# An antibody Fv against a DUF2007 protein, one edit after another

The starting design is an Fv that sits across a helix and the following loop of a DUF2007 domain-containing protein from Chitinophagaceae.

Target: MKTSFSPEIITAVKNELAQLDLSTIEVDGVDMLPSQCYHFGLEPAHVLFNTNCPDTLKEKVESILSKYTQDDESSSQ

Starting design: VH: QVQLQQSRAELARPGASVKMSCKASGYTFTKYIMQWVKQRPGQALEWIGYIFPFNGEIKNNQKFKDKATLTADKSSSTAYMQLSSLTSDDSAVYYCARTDGEEVYWGQGTTLTVSS VL: DIVLTQSPAILSVTPGDSVSLSCRASQSVFKNLHWYQQRSHESPRLLITYGTTLQSGIPSRFSGNGSGTDFTLNINSVETEDFGMYFCQQLDDTPWTFGGGTKLEIK

Numbering runs sequentially along each chain. Binder residues are marked HC (heavy chain) or LC (light chain), and all others belong to the target. HC K31 and HC I33 make backbone hydrogen bonds with the target loop at T24 and L22, with HC F52 and HC F54 packed alongside. The light chain follows the helix from E8 to Q19.

All structures and binding changes here are predicted, and none is measured. Each trial is compared with the parent sequence, meaning the best design so far.

## The heavy chain around the target loop

The first trial is HC K31Y. This CDR-H1 lysine pairs its backbone with T24 and forms a salt bridge with target D31. The result is probably a far worse binder. The variant cannot be placed reliably on the target, so I can only infer that a bulky, uncharged ring suits this acidic spot poorly.

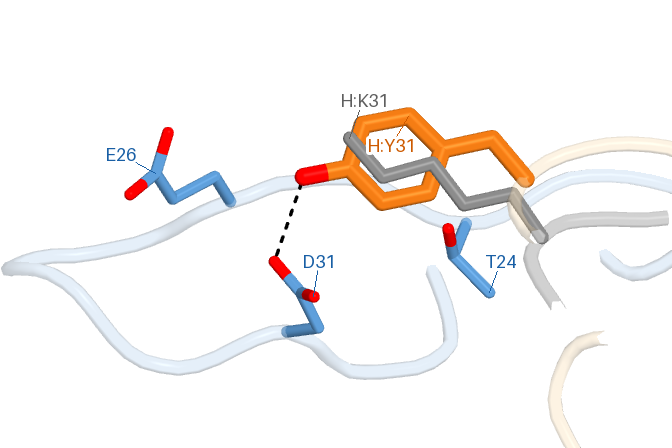
HC K31Y near target T24, E26 and D31, with the old side chain gray, the new one orange and target residues blue. The close-ups each come from a single predicted structure, whose polar contacts are dashed; a bond that most other predictions lack is treated as absent in the text.

HC E103S changes a CDR-H3 glutamate with no lasting target contact. Predicted affinity is maintained, and the edit is not kept. Serine makes no lasting contact either. The HC K31 salt bridge disappears, which suggests that this bridge alone is not decisive.

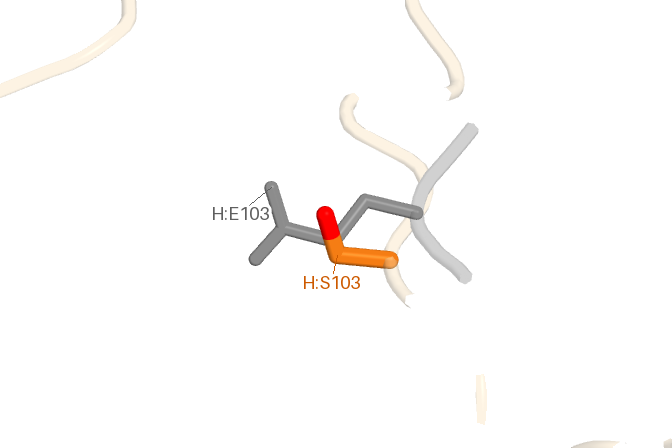
HC E103S, with no target residue near enough to draw.

HC G101L replaces a glycine that grazes Q19 and L22. Under this edit, the interface is expected to weaken. Leucine packs against Q19, while HC K31 settles against T24 and loses its salt bridge. A greasy side chain may be a poor neighbor for the polar Q19 amide.

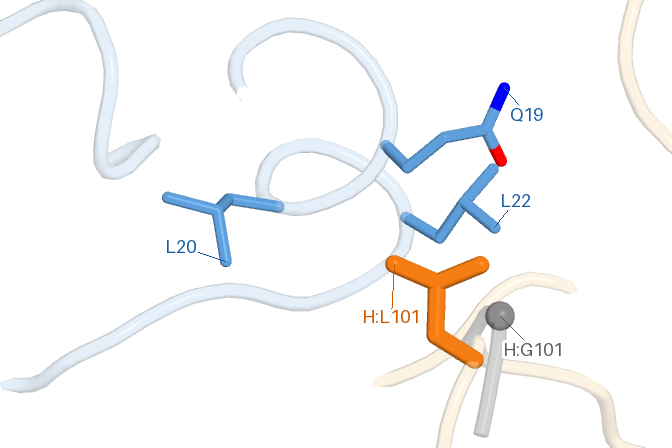
HC G101L beside target Q19, L20 and L22.

HC D100N removes the charge from a residue that only brushes Q19, L22 and S23. The variant's affinity probably stays level with the parent sequence, which is retained. Asparagine makes the same light contacts, so the charge seems to matter little.

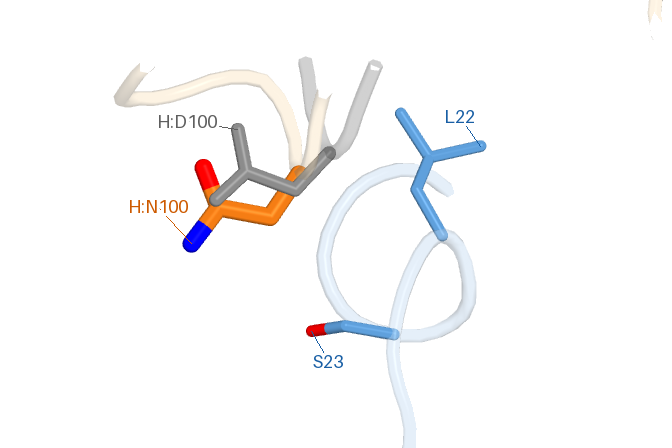
HC D100N beside target L22 and S23.

## The helix face and the aromatic contacts

LC Y50L removes a CDR-L2 tyrosine that hydrogen bonds to Q19. This is probably a neutral change, and it is not carried forward. Leucine has no consistent target contact, suggesting that the tyrosine's bond adds little here.

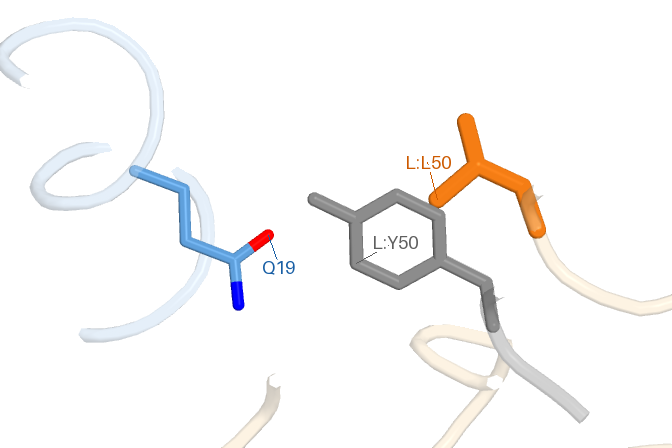
LC Y50L near target Q19.

LC L91R changes a CDR-L3 leucine that holds Q19 through its backbone. Predicted affinity improves, and this becomes the parent sequence. Arginine keeps the backbone bond and adds a side-chain hydrogen bond to Q19. Elsewhere, LC K31 now packs against K67 and LC Y50 against E16. A long hydrogen-bond donor can engage glutamine as leucine cannot, and it may help seat the light chain.

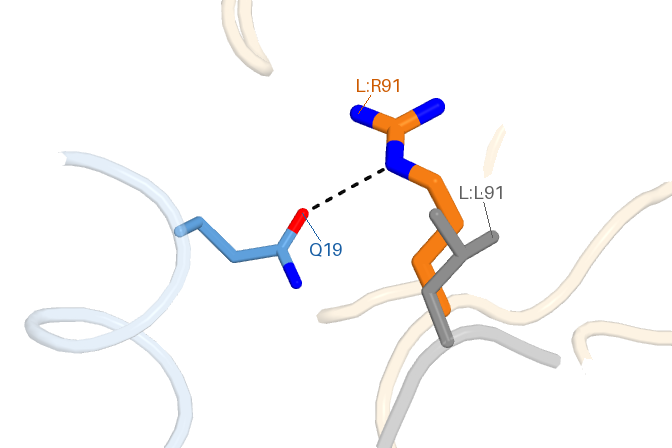
LC L91R beside target Q19.

HC F54L swaps out a CDR-H2 ring lying across T24, D31, M32 and L33. The modelled interface becomes much weaker. Leucine only skims T24, and LC K31 loses a salt bridge to D71, although LC R91 gains packing on Q19. The patch likely needs a broad, flat surface that leucine cannot supply.

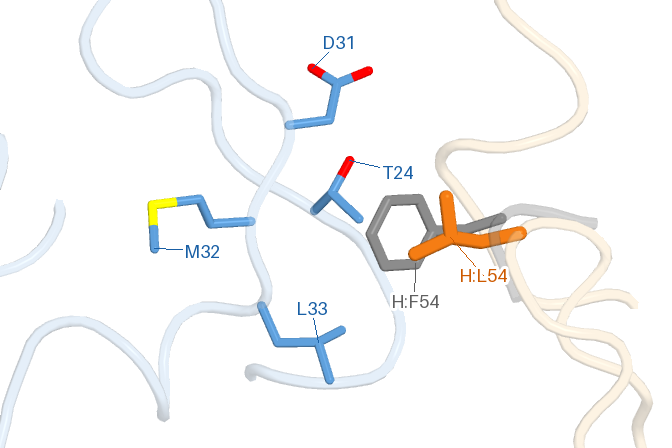
HC F54L with target T24, D31, M32 and L33.

LC F30G removes a CDR-L1 ring resting on E8 and A12. Affinity probably rises above that of the parent sequence, so the edit is kept alongside LC L91R. Glycine has only faint contact with A12 and Y68, but LC K31 gains a backbone hydrogen bond to Y68 and LC R91 packs against Q19. My reading is that less bulk, or more backbone freedom, lets the neighbors fit better.

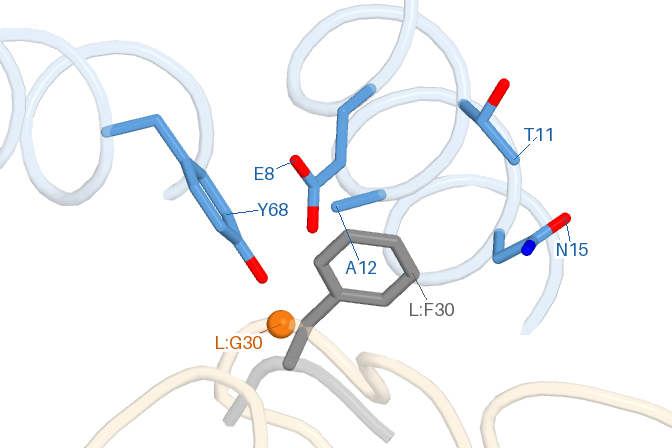
LC F30G among target E8, T11, A12, N15 and Y68.

LC Q55A trims a CDR-L2 glutamine that has no regular partner on the target. Binding is predicted to be about the same, and the parent sequence stands. Alanine also stays out of contact. LC N32 and LC Y50 pick up packing on Q19 without evident benefit.

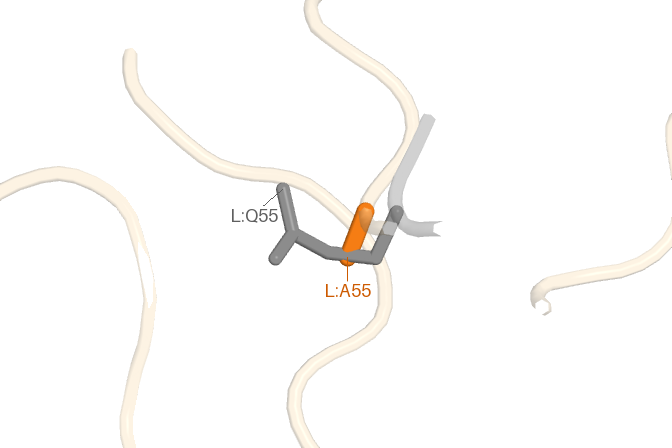
LC Q55A, with no target residue within drawing range.

LC D92L replaces a CDR-L3 aspartate that packs against N15 and hydrogen bonds to it through both backbone and side chain. Computed affinity worsens. Leucine keeps the packing and backbone bond but loses the side-chain bond, so N15 likely prefers a polar partner. The LC K31 bond to Y68 and the HC F54 contact with M32 also go.

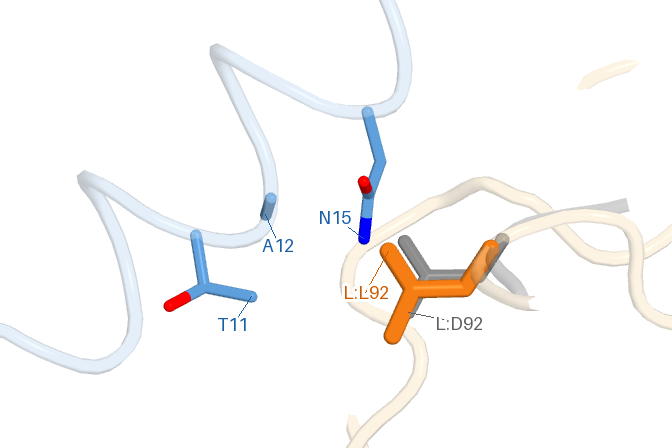
LC D92L near target T11, A12 and N15.

## Where the chains meet around target Q19 and L22

HC D100E + LC R91K alters both the aspartate brushing Q19, L22 and S23 and the arginine bonded to and packed against Q19. Under this pair, the interface is expected to become far weaker. The binder shifts, with HC E100 against L22 and LC K91 keeping only its backbone bond to Q19. HC K31 loses its salt bridge, and LC K31 loses its K67 packing and Y68 bond. Lysine may be unable to mimic arginine's flat guanidinium group, but either edit could be responsible.

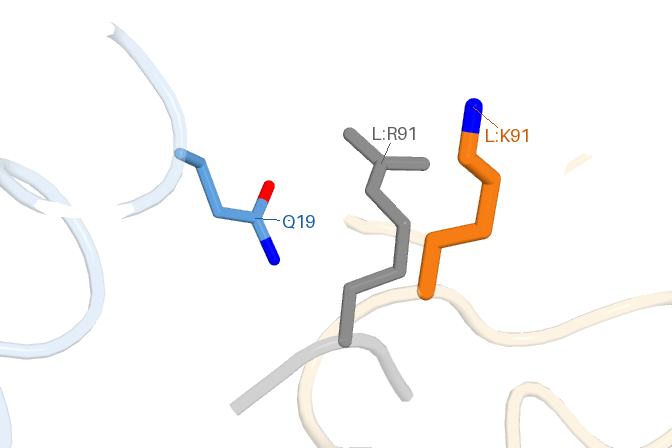
The LC R91K edit of this pair, beside target Q19.

HC G101D puts an acid in place of the glycine grazing Q19 and L22. Affinity probably stays level, so the parent sequence is unchanged. Aspartate packs against Q19 and L20, and both it and HC E102 form salt bridges with K60. LC N32 gains packing on Q19, while HC F54 loses M32. The cost of stripping water from the charges may offset the gains.

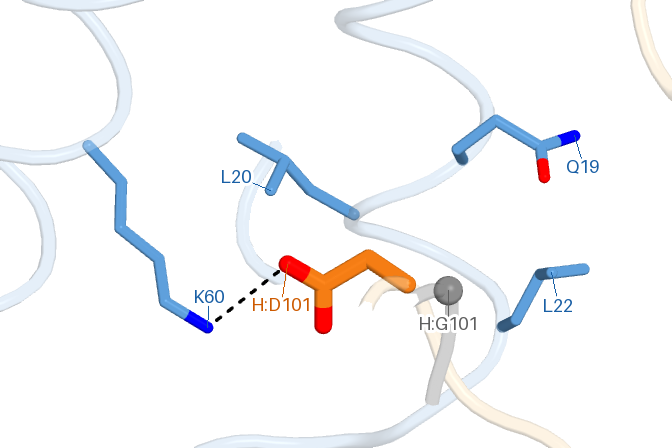
HC G101D with target Q19, L20, L22 and K60.

HC I33V + LC N32Q shortens an isoleucine that packs and backbone-pairs with L22, and lengthens an asparagine lightly touching N15, E16 and Q19. This is probably a worse binder. Valine preserves the L22 contacts, and glutamine bonds to the N15 backbone and packs against Q19. However, LC K31 loses its Y68 bond and LC R91 its Q19 packing. The longer amide may crowd its neighbors, though this trial alone cannot separate the edits.

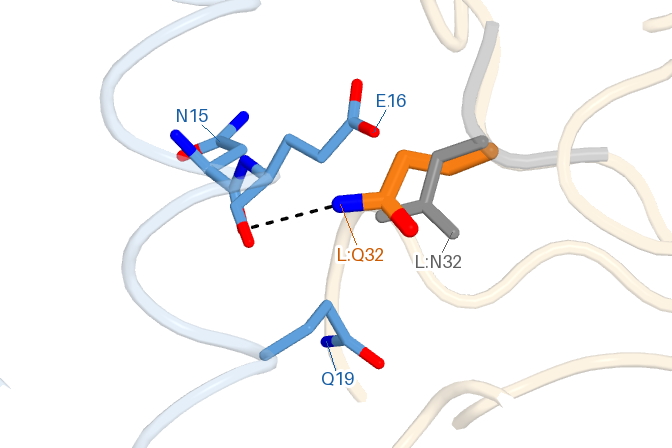
The LC N32Q edit of this pair, near target N15, E16 and Q19.

HC G101V + LC G30D replaces two glycines, the first grazing Q19 and L22 and the second A12 and Y68. Predicted affinity falls sharply. Valine packs against Q19 and L20, aspartate against A12, and LC N32 against Q19. Meanwhile, LC K31 loses its hold on Y68 and LC Y50 leaves E16. A side chain at LC 30 and a hydrophobe at HC 101 are both plausible causes.

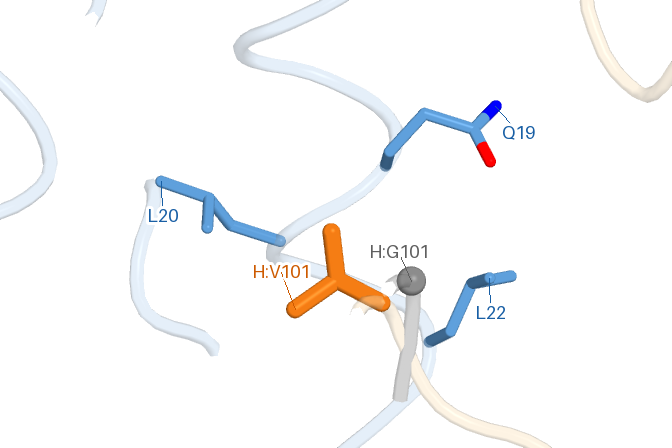
The HC G101V edit of this pair, beside target Q19, L20 and L22.

HC I33V alone revisits the isoleucine on L22. The modelled interface becomes neither stronger nor weaker, and the edit is left out. Valine keeps the backbone bond and packing, and HC K31 gains a salt bridge to E26. That points to LC N32Q, alone or in combination, as the problem in the earlier pair.

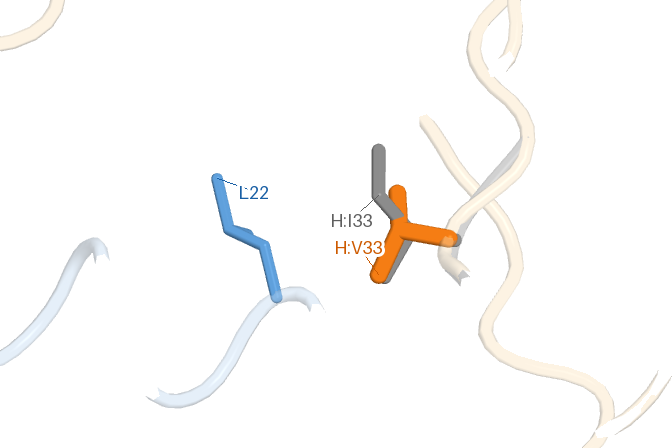
HC I33V beside target L22.

HC K31Y + HC I33L changes the lysine that holds T24 and D31 and the isoleucine that holds L22. Affinity probably sinks far below that of the parent sequence. No trustworthy bound structure emerges, so there are no contacts to interpret. HC K31Y behaves the same way alone in the starting design and is the likelier cause, leaving the leucine's effect unknown.

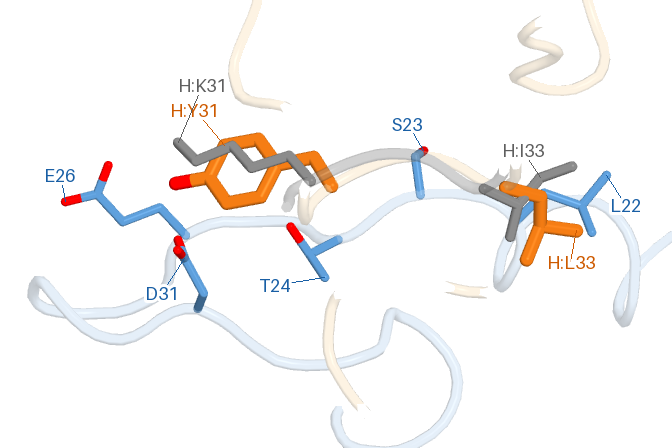
HC K31Y + HC I33L laid onto the earlier design's pose, with target L22, S23, T24, E26 and D31.

HC D100S + HC G101D moves the CDR-H3 acid along by one position. Both old residues lightly touch Q19 and L22, and the aspartate also brushes S23. The result is probably a better binder, and both edits are kept. HC S100 skims L22 and S23, while HC D101 packs against Q19 and L20 and forms a salt bridge with K60. LC N32 and LC Y50 also close onto Q19. Since HC G101D alone is neutral, the serine matters, either by itself or through the pairing. It may relieve repulsion between adjacent acids, but it is never tried alone.

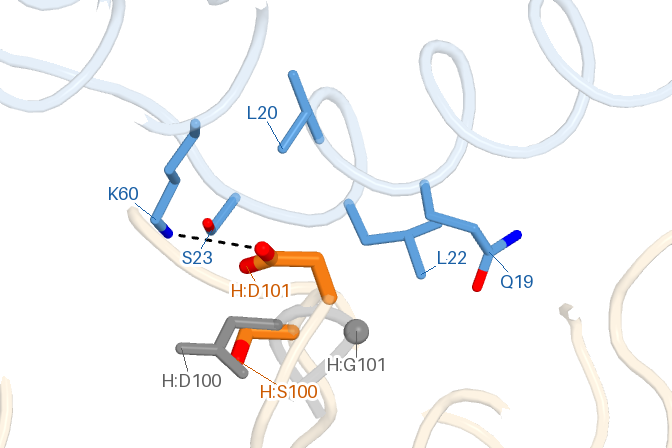
HC D100S + HC G101D with target Q19, L20, L22, S23 and K60.

## The whole interface

The best design carries LC L91R + LC F30G + HC D100S + HC G101D and is predicted to bind far better than the start.

Final design: VH: QVQLQQSRAELARPGASVKMSCKASGYTFTKYIMQWVKQRPGQALEWIGYIFPFNGEIKNNQKFKDKATLTADKSSSTAYMQLSSLTSDDSAVYYCARTSDEEVYWGQGTTLTVSS VL: DIVLTQSPAILSVTPGDSVSLSCRASQSVGKNLHWYQQRSHESPRLLITYGTTLQSGIPSRFSGNGSGTDFTLNINSVETEDFGMYFCQQRDDTPWTFGGGTKLEIK

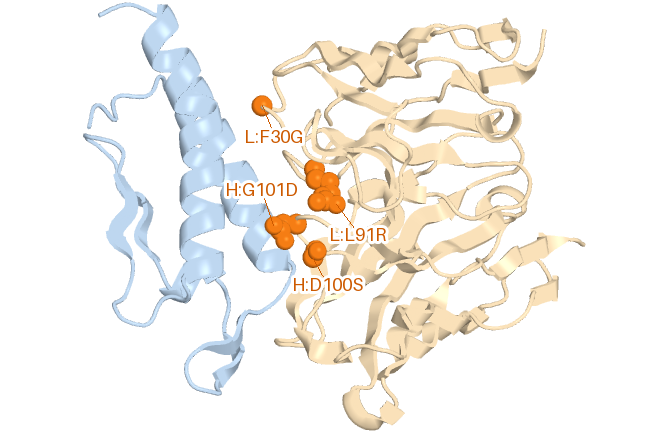
The final complex, with the target pale blue, the binder pale orange and side chains that differ from the start as orange spheres.

Around the target loop, the predictions favor keeping HC K31 and the CDR-H1 backbone bonds to T24 and L22, with either isoleucine or valine at HC 33. They also favor an aromatic ring at HC 54 over T24 and D31 to L33. HC Y32, HC Y50, HC F52 and LC W96 pack around this loop too, but remain untested.

Along the helix, the predictions favor polar partners: arginine at LC 91 for Q19 and aspartate at LC 92 for N15. Glycine at LC 30 appears to help LC K31 bond to Y68. In CDR-H3, they favor aspartate at HC 101 facing K60, together with serine at HC 100.

They argue against tyrosine at HC 31, leucine at HC 54 or LC 92, hydrophobic side chains at HC 101, bulk at LC 30 and probably a longer amide at LC 32. A new contact often brings no predicted gain, so check what each edit costs its neighbors.